Q: A loop arginine on the target, flagellar assembly factor FliW from an unclassified Ruminococcus, sits among side chains from two helices of an 85-residue minibinder.

The target sequence is MIIKTRDFGEIEIDEKEIVTFKCPVLGFDEFTKYVVLIDESIGENFGWLQSTEESELCFTLANPKLIGDDYKPIINKDFLNAVGGSYDEMWLVAVINEDVSNSKVNLKSPIIINTKEKLGAQAISESPLPVRYQLFSGKESE

The binder starts as GSEERRRELEEALAEEGMSFEDYIEEILEGRGLLQRFVNIIKKGKRRLRILKIPVSDYEPPEDEEYSPSEIRSAKEFQEFVERAQ

Backbone model:
């Protein structure tokens, strides 16, 4: 099928790759169908969650490994059940800023995806994690 | 439910001094910036893929010497953005 997107133009997608969100992205509850887009020119640590239902709705995604191996959100069973019992992909919603050092990533509510069942959810971690974590944190206070 | 998830996120945002509505506006304001940077740097040479699509339906460009850069760190991302500016 061909979908219209604001940022990518018209793209052809396979309907079997559409991820259905049982727990929608918070603030965007009426939109439940997305594809995950990757650009080979920048690798797999960033991507986009593009709505197939609204051309202007697209979230920037960051791979949790950019945060480090100690990022381990606690995902309760309700979210696991929403994605068919398990997940094999996790993404963090990122807000990229024109000043890159101000870019943020949501550690509190990761997106989990079961790629076999094509089910997604935006979870809420049981642990106290920031919603607006500085994506490129370092010695910013210097 | 959905209302419980929203309440929990709102509480976390409040501890960071931000309302839910302000956070949503921040997301919407920032959408598409990464795509714009990539377009400027790559001059429209885009190789979009859907995650977990079998690679067998995708053929590499005829110039096999081209190797996409992978952004693996904050330094690499900063350098990438600086090239777009």
């Amino acid at each position: 099928m061909i979908i219209k997107t604001r940022d990518f133009g018209e793209i052809e997608i396979d309907e079997k790759e559409i991820v259905t969100f049982k727990c929608p992205v918070l603030g965007f509850d009426e939109f439940t169908k997305y594809v995950v887009l990757i650009d080979e020119s920048i690798g797999e640590n960033f991507g986009w969650l593009q709505s197939t239902e609204e051309s202007e709705l697209c979230f920037t995604l960051a791979n949790p490994k950019l945060i480090g191996d100690d990022y381990k959100p606690i995902i309760n069973k309700d979210f696991l059940n929403a994605v068919g019992g398990s997940y094999d992909e996790m993404w963090l919603v990122a807000v990229i800023n024109e000043d890159v050092s101000n870019s943020k990533v949501n550690l509190k509510s990761p997106i989990i995806i079961n790629t076999k069942e094509k089910l997604g959810a935006q979870a809420i971690s049981e642990s106290p994690l920031p919603v607006r974590y500085q994506l490129f944190s370092g010695k910013e206070s210097e | 439910g959905s209302e419980e998830r929203r309440r929990e996120l709102e509480e976390a945002l409040a501890e960071e001094g931000m309302s839910f509505e302000d956070y949503i506006e921040e997301i919407l304001e920032g959408r598409g910036l990464l795509q714009r940077f990539v377009n400027i740097i790559k001059k429209g040479k885009r190789r979009l893929r859907i995650l977990k699509i079998p690679v067998s339906d995708y053929e590499p460009p005829e110039d096999e010497e081209y190797s996409p850069s992978e952004i693996r760190s904050a330094k690499e991302f900063q350098e990438f953005v600086e090239r777009a500016q």

What kind of evidence is there on mutating this binder?

A: All structures and outcomes here are computed, and none is confirmed by experiment. Each step is compared with the parent, the best design so far.

Q: That arginine is R132. Binder E16 hydrogen-bonds to its backbone and that of target V131, while binder I24 rests on target F28. What do E16F and I24R do?

A: The pair ranks worse, with no reliable pose to inspect. Phenylalanine cannot make those hydrogen bonds, and arginine brings charge to an aromatic patch, so either could be responsible.

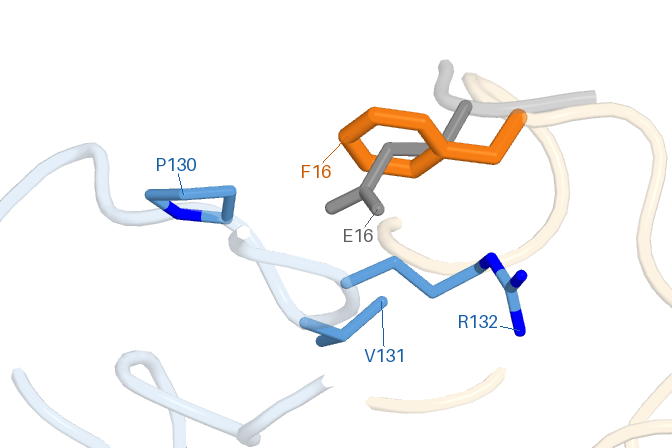
E16F beside target P130, V131 and R132, with the old side chain gray, the new one orange and target residues blue. Dashes in these pictures mark polar contacts in a single prediction; only those that persist from model to model count as bonds in the text.

Q: Binder E8 lies against target I124, and binder F37 grazes target I96, N97 and E98. What about E8R with F37L?

A: They are predicted to be tolerated, and the parent stays. R8 keeps I124, bonds to the target's S125 backbone and pairs with its E126, but nears its positive K108. L37 has no consistent contact. Gains and losses may cancel.

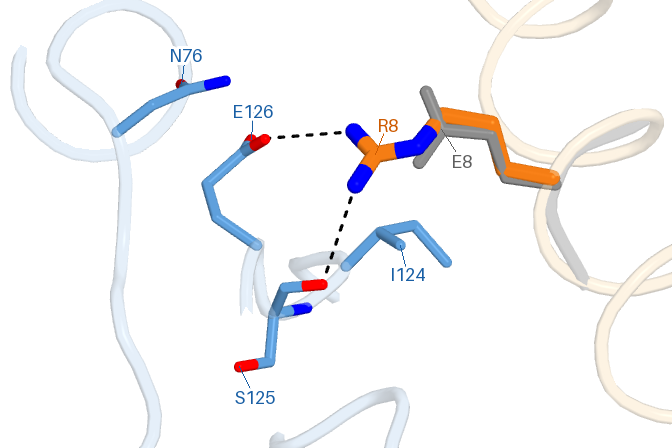
E8R with target N76, I124, S125 and E126.

Q: And F37Y alone, at that same lightly touching position?

A: It scores level with the parent and is not kept. The tyrosine only brushes target N97 and E98, so its hydroxyl apparently adds little here.

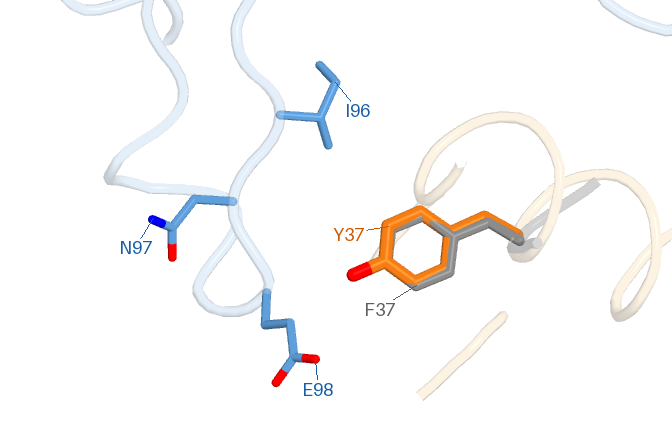
F37Y with target I96, N97 and E98.

Q: Suppose F37Y comes with L51S. Binder L51, in a loop, touches target V36 and E89 and makes a backbone hydrogen bond with V36.

A: This ranks better and becomes the parent. S51 keeps its hold on V36 but leaves E89, while Y37 remains peripheral. Since F37Y alone is neutral, L51S is the likelier cause, perhaps because a polar residue sits more comfortably near a glutamate.

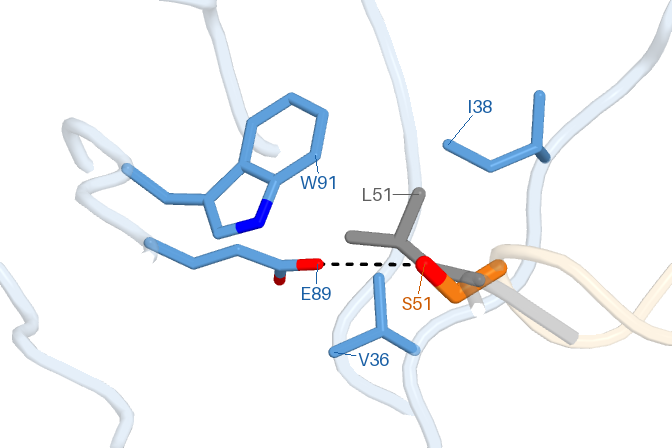
L51S with target V36, I38, E89 and W91.

Q: In the third helix, binder F80 leans on target I42. How does F80M fare?

A: The modelled interaction gets weaker. M80 finds no lasting partner, and binder R46 loses target F8. A rigid ring probably fills this space better than a flexible chain.

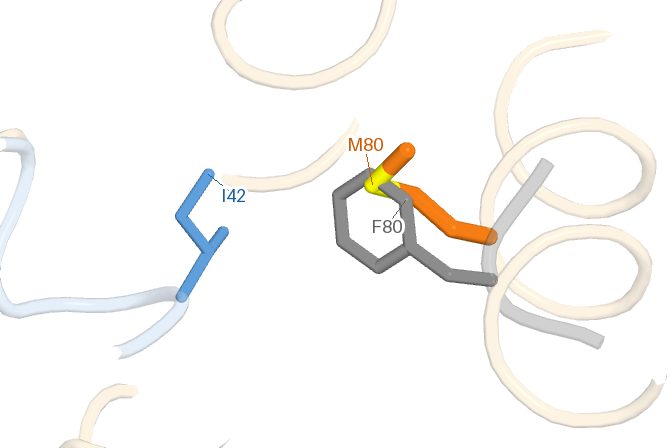
F80M with target I42.

Q: Binder Y23 hydrogen-bonds to target N106 and touches V131 and R132. Binder E26 meets target V95 and forms a salt bridge with R132. What follows from Y23F and E26M?

A: The design scores below the parent, and its pose is too uncertain to read. The hydroxyl and the negative charge disappear together, so either polar link could be what matters.

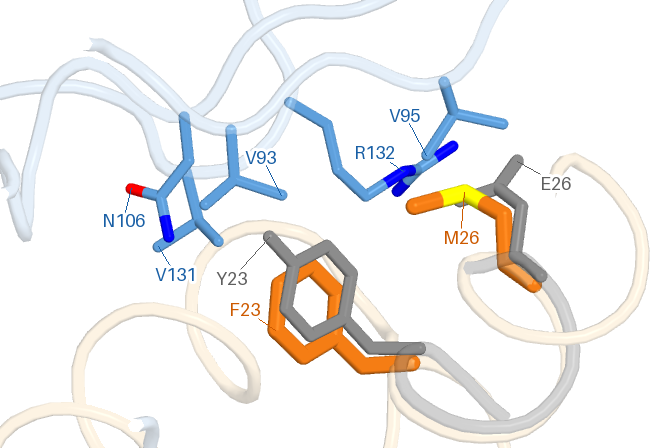
Y23F and E26M with target V93, V95, N106, V131 and R132.

Q: Binder R5 lies across target C23, L26, F79 and I124, bonding to the backbones of P24 and Q122. Binder L34 contacts target F46, W48 and T60. What about R5H with L34Q?

A: They are predicted to be damaging, and the pose moves. H5 retains only F79 and I124. Q34 keeps W48 and hydrogen-bonds to T60 but loses F46, and neighboring binder Q35 loses contacts too. Histidine's shorter reach and glutamine's polarity beside aromatic rings are both plausible causes.

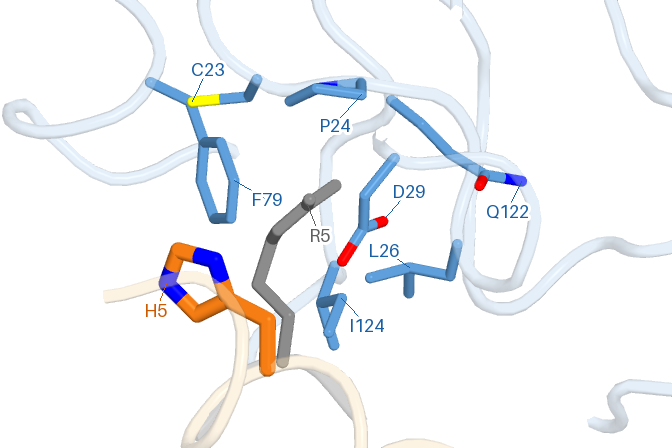
R5H with target C23, P24, L26, D29, F79, Q122 and I124.

Q: Binder Q35 touches target D7, F8 and W48 and bonds to the D7 backbone, while binder S67 skims target S41. What happens with Q35E and S67W?

A: The ranking is about unchanged, so neither is adopted. E35 keeps the packing but lacks an amide to donate the hydrogen bond, and W67 stays marginal. New contacts from binder V55 to target E89 and W91 may compensate.

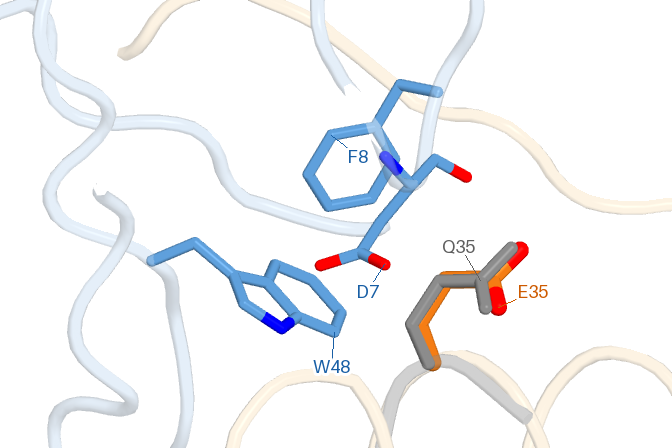
Q35E with target D7, F8 and W48.

Q: Binder L33 covers the target loop I96, N97 and E98. What does L33T do?

A: It is predicted to be tolerated, without replacing the parent. The shorter threonine reaches only I96, but binder R36 gains a salt bridge to target E98, possibly offsetting the loss.

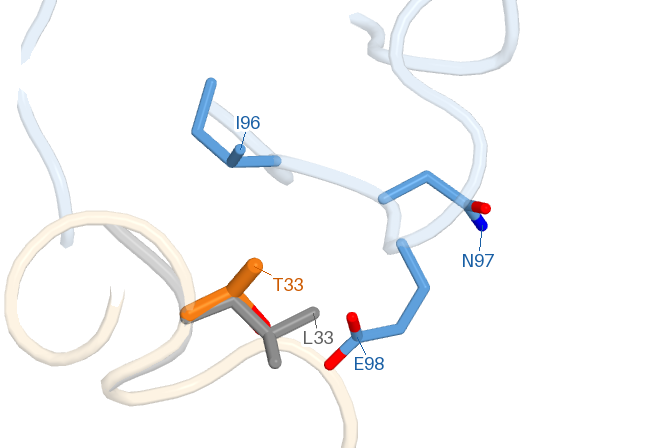
L33T with target I96, N97 and E98.

Q: Binder L28 sits on target F28, and Q35 still meets target D7, F8 and W48. How do L28I and Q35N compare?

A: Together they score above the parent, and both carry forward. I28 stays on F28. N35 keeps F8, W48 and the hydrogen bond to D7, while binder R31 gains a salt bridge with target E56. The shorter amide may fit more neatly, but neither mutation is tested alone.

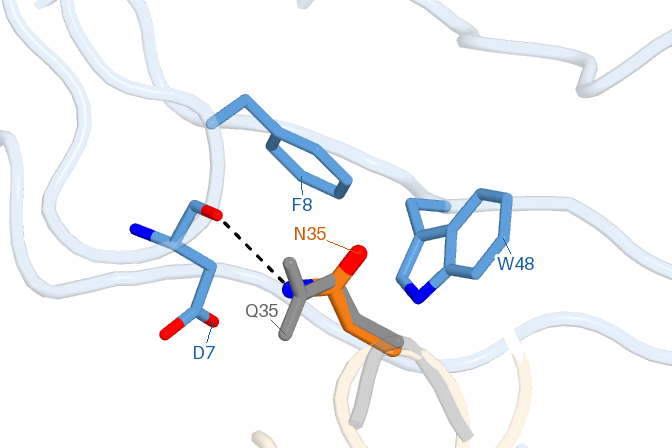
Q35N with target D7, F8 and W48.

Q: Binder G30, within the second helix, hardly reaches target I96. What about G30N?

A: The modelled interaction gets stronger, and N30 joins the parent. It rests on target V95, while binder Y37 settles against target I96 and binder L48 gains target L37 and W48. A side chain probably fills space that glycine leaves empty.

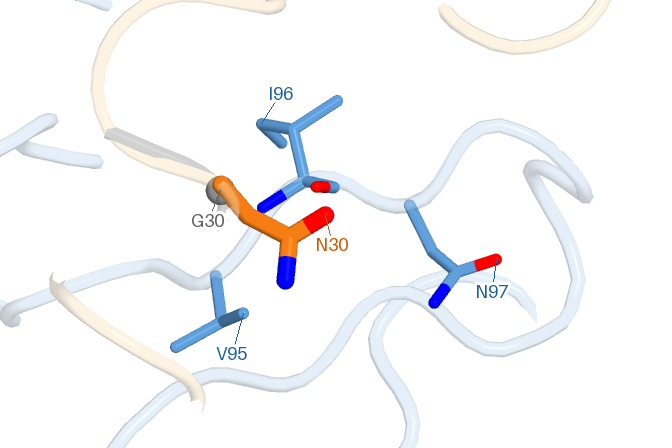
G30N with target V95, I96 and N97.

Q: Binder I27 contacts target F59, and binder Y58 touches target E40 and E44, hydrogen-bonding to E40. What comes of I27L with Y58R?

A: This step ranks worse. L27 trades F59 for target V95, and R58 makes only glancing contacts despite the glutamates nearby. Either isoleucine's branching or tyrosine's ring and hydroxyl may be missed.

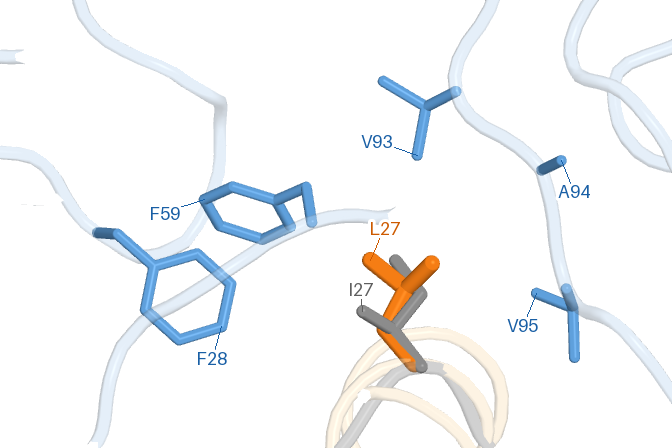
I27L with target F28, F59, V93, A94 and V95.

Q: Binder K52 forms a salt bridge with target E17 and a backbone hydrogen bond to target K118. And K52L?

A: It scores below the parent. Leucine loses both links and touches target T115 instead. That contact, along with new ones elsewhere, seems a poor exchange for the charge pair.

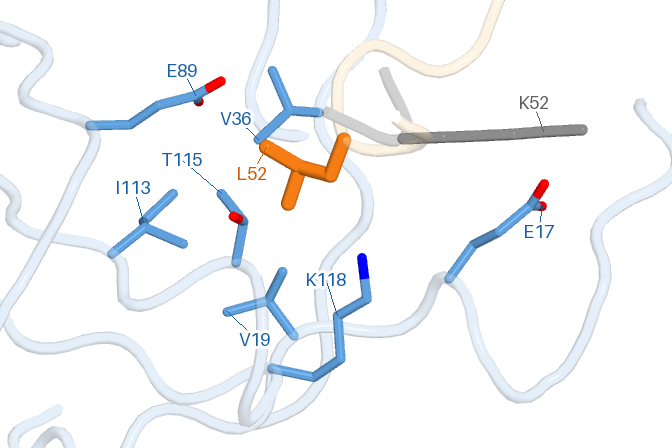
K52L with target E17, V19, V36, E89, I113, T115 and K118.

Q: Binder R5 still has its packing and its bonds to target P24 and Q122, whereas binder R6 only grazes target L26. What do R5L and R6S do?

A: The design ranks far worse. L5 keeps just F79 and I124, as histidine did, and S6 remains marginal. Both R5 replacements give up the same hydrogen bonds, which suggests that arginine's length and polar tip matter, although each comes with another mutation.

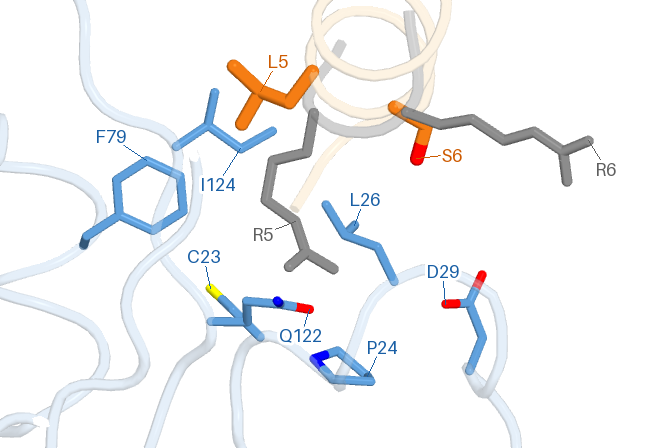
R5L and R6S with target C23, P24, L26, D29, F79, Q122 and I124.

Q: Back at binder L33, against target I96, N97 and E98, what about L33M?

A: It is predicted to be advantageous and is kept. M33 covers the same residues, and binder Y37 now hydrogen-bonds to the backbones of N97 and E98, though binder L34 and N35 lose some contacts. Methionine's flexibility may let the tyrosine settle against the loop.

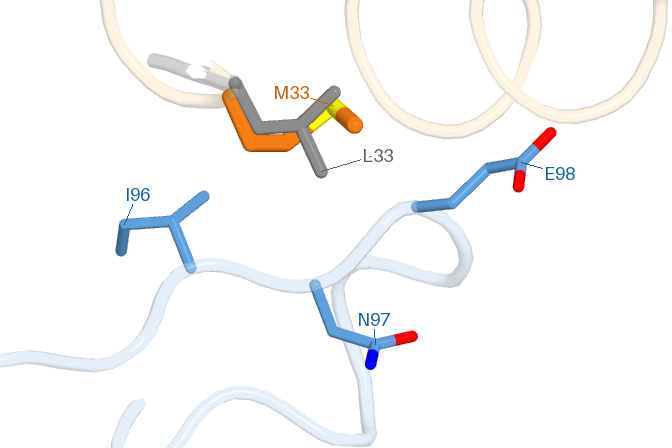
L33M with target I96, N97 and E98.

Q: Binder S69 hydrogen-bonds to target E98 in this parent. How does S69L fare?

A: The modelled interaction gets weaker. L69 makes a backbone hydrogen bond with target S41 instead, while binder M33 and Y37 lose some contact with target N97 and E98. The hydroxyl may help seat the binder against that loop.

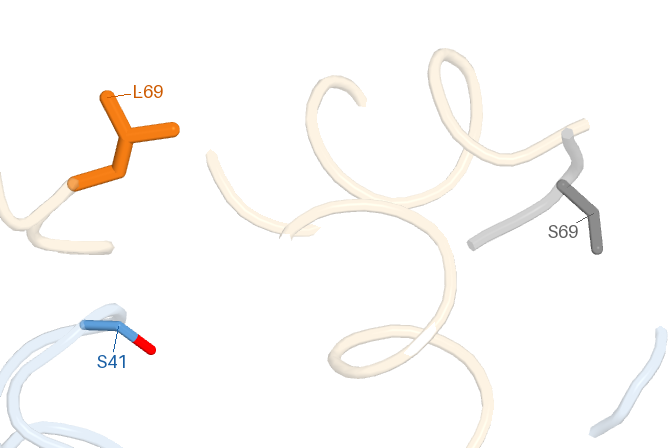
S69L with target S41, the old binder laid onto the new pose.

Q: Binder I50 packs against target I13, E17, V35 and L37, while binder I53 has no regular partner. What happens with I50G and I53G?

A: The pair ranks better and forms the new parent. G50 keeps little contact, but the backbones of binder G53 and S51 bond to target E17, and binder S56 bonds to the target's E12 backbone. Glycines may free the loop to approach, though their separate effects are unknown.

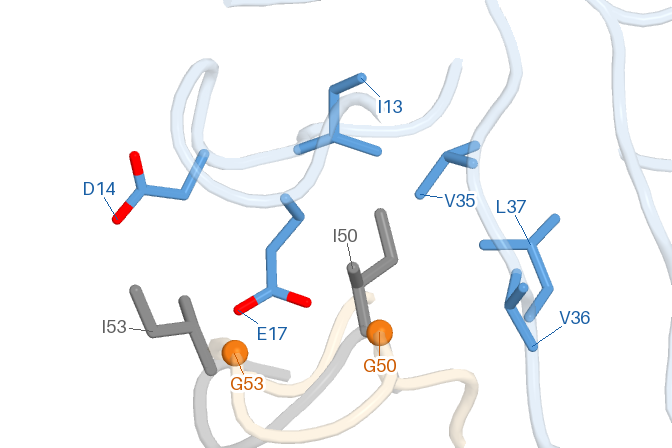
I50G and I53G with target I13, D14, E17, V35, V36 and L37.

Q: Binder E26 touches target V95 and pairs with target R132, and binder R46 pairs with target D39. What about E26L with R46I?

A: They score below the parent. L26 keeps V95, and I46 moves onto target F8, L37 and W48, but both salt bridges are gone. The extra hydrophobic contact apparently fails to make up for them, and the cost cannot be assigned to either mutation.

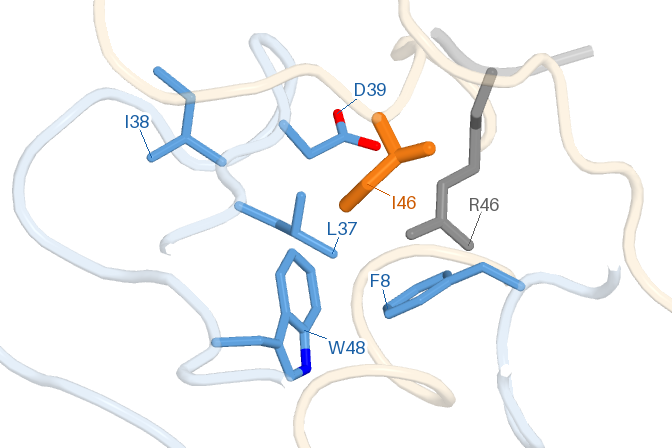
R46I with target F8, L37, I38, D39 and W48, the old binder laid onto the new pose.

Q: Which design comes out best overall?

A: It carries L28I, G30N, L33M, Q35N, F37Y, I50G, L51S and I53G. It ranks far better than the start, with a confidently predicted interface.

Its sequence is GSEERRRELEEALAEEGMSFEDYIEEIIENRGMLNRYVNIIKKGKRRLRGSKGPVSDYEPPEDEEYSPSEIRSAKEFQEFVERAQ

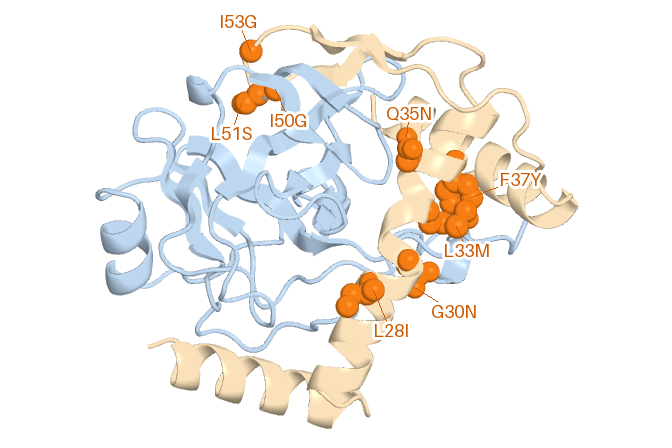
The final complex, with the target pale blue, the binder pale orange and side chains that differ from the start as orange spheres.

Q: What does this target want from a binder?

A: The predictions favor polar anchors around a hydrophobic center. Binder R5 supplies a long side chain that bonds to the target backbone, while binder E16, Y23 and E26 hold the region around target R132. Binder R46 complements target D39. The evidence for all these comes from paired mutations.

In the center, the models favor aliphatic residues at binder positions 24, 27, 28 and 34, facing target F28, F59 and W48, with a small amide at 35 and an aromatic ring at 80. Binder N30, M33 and Y37 suit the target stretch from V95 to V100. Near target E17, the preference is for a flexible binder loop, with glycines at 50 and 53, serine at 51 and lysine at 52.

Above all, the predictions argue against trading salt bridges or hydrogen bonds for hydrophobic side chains, as K52L and S69L each show alone.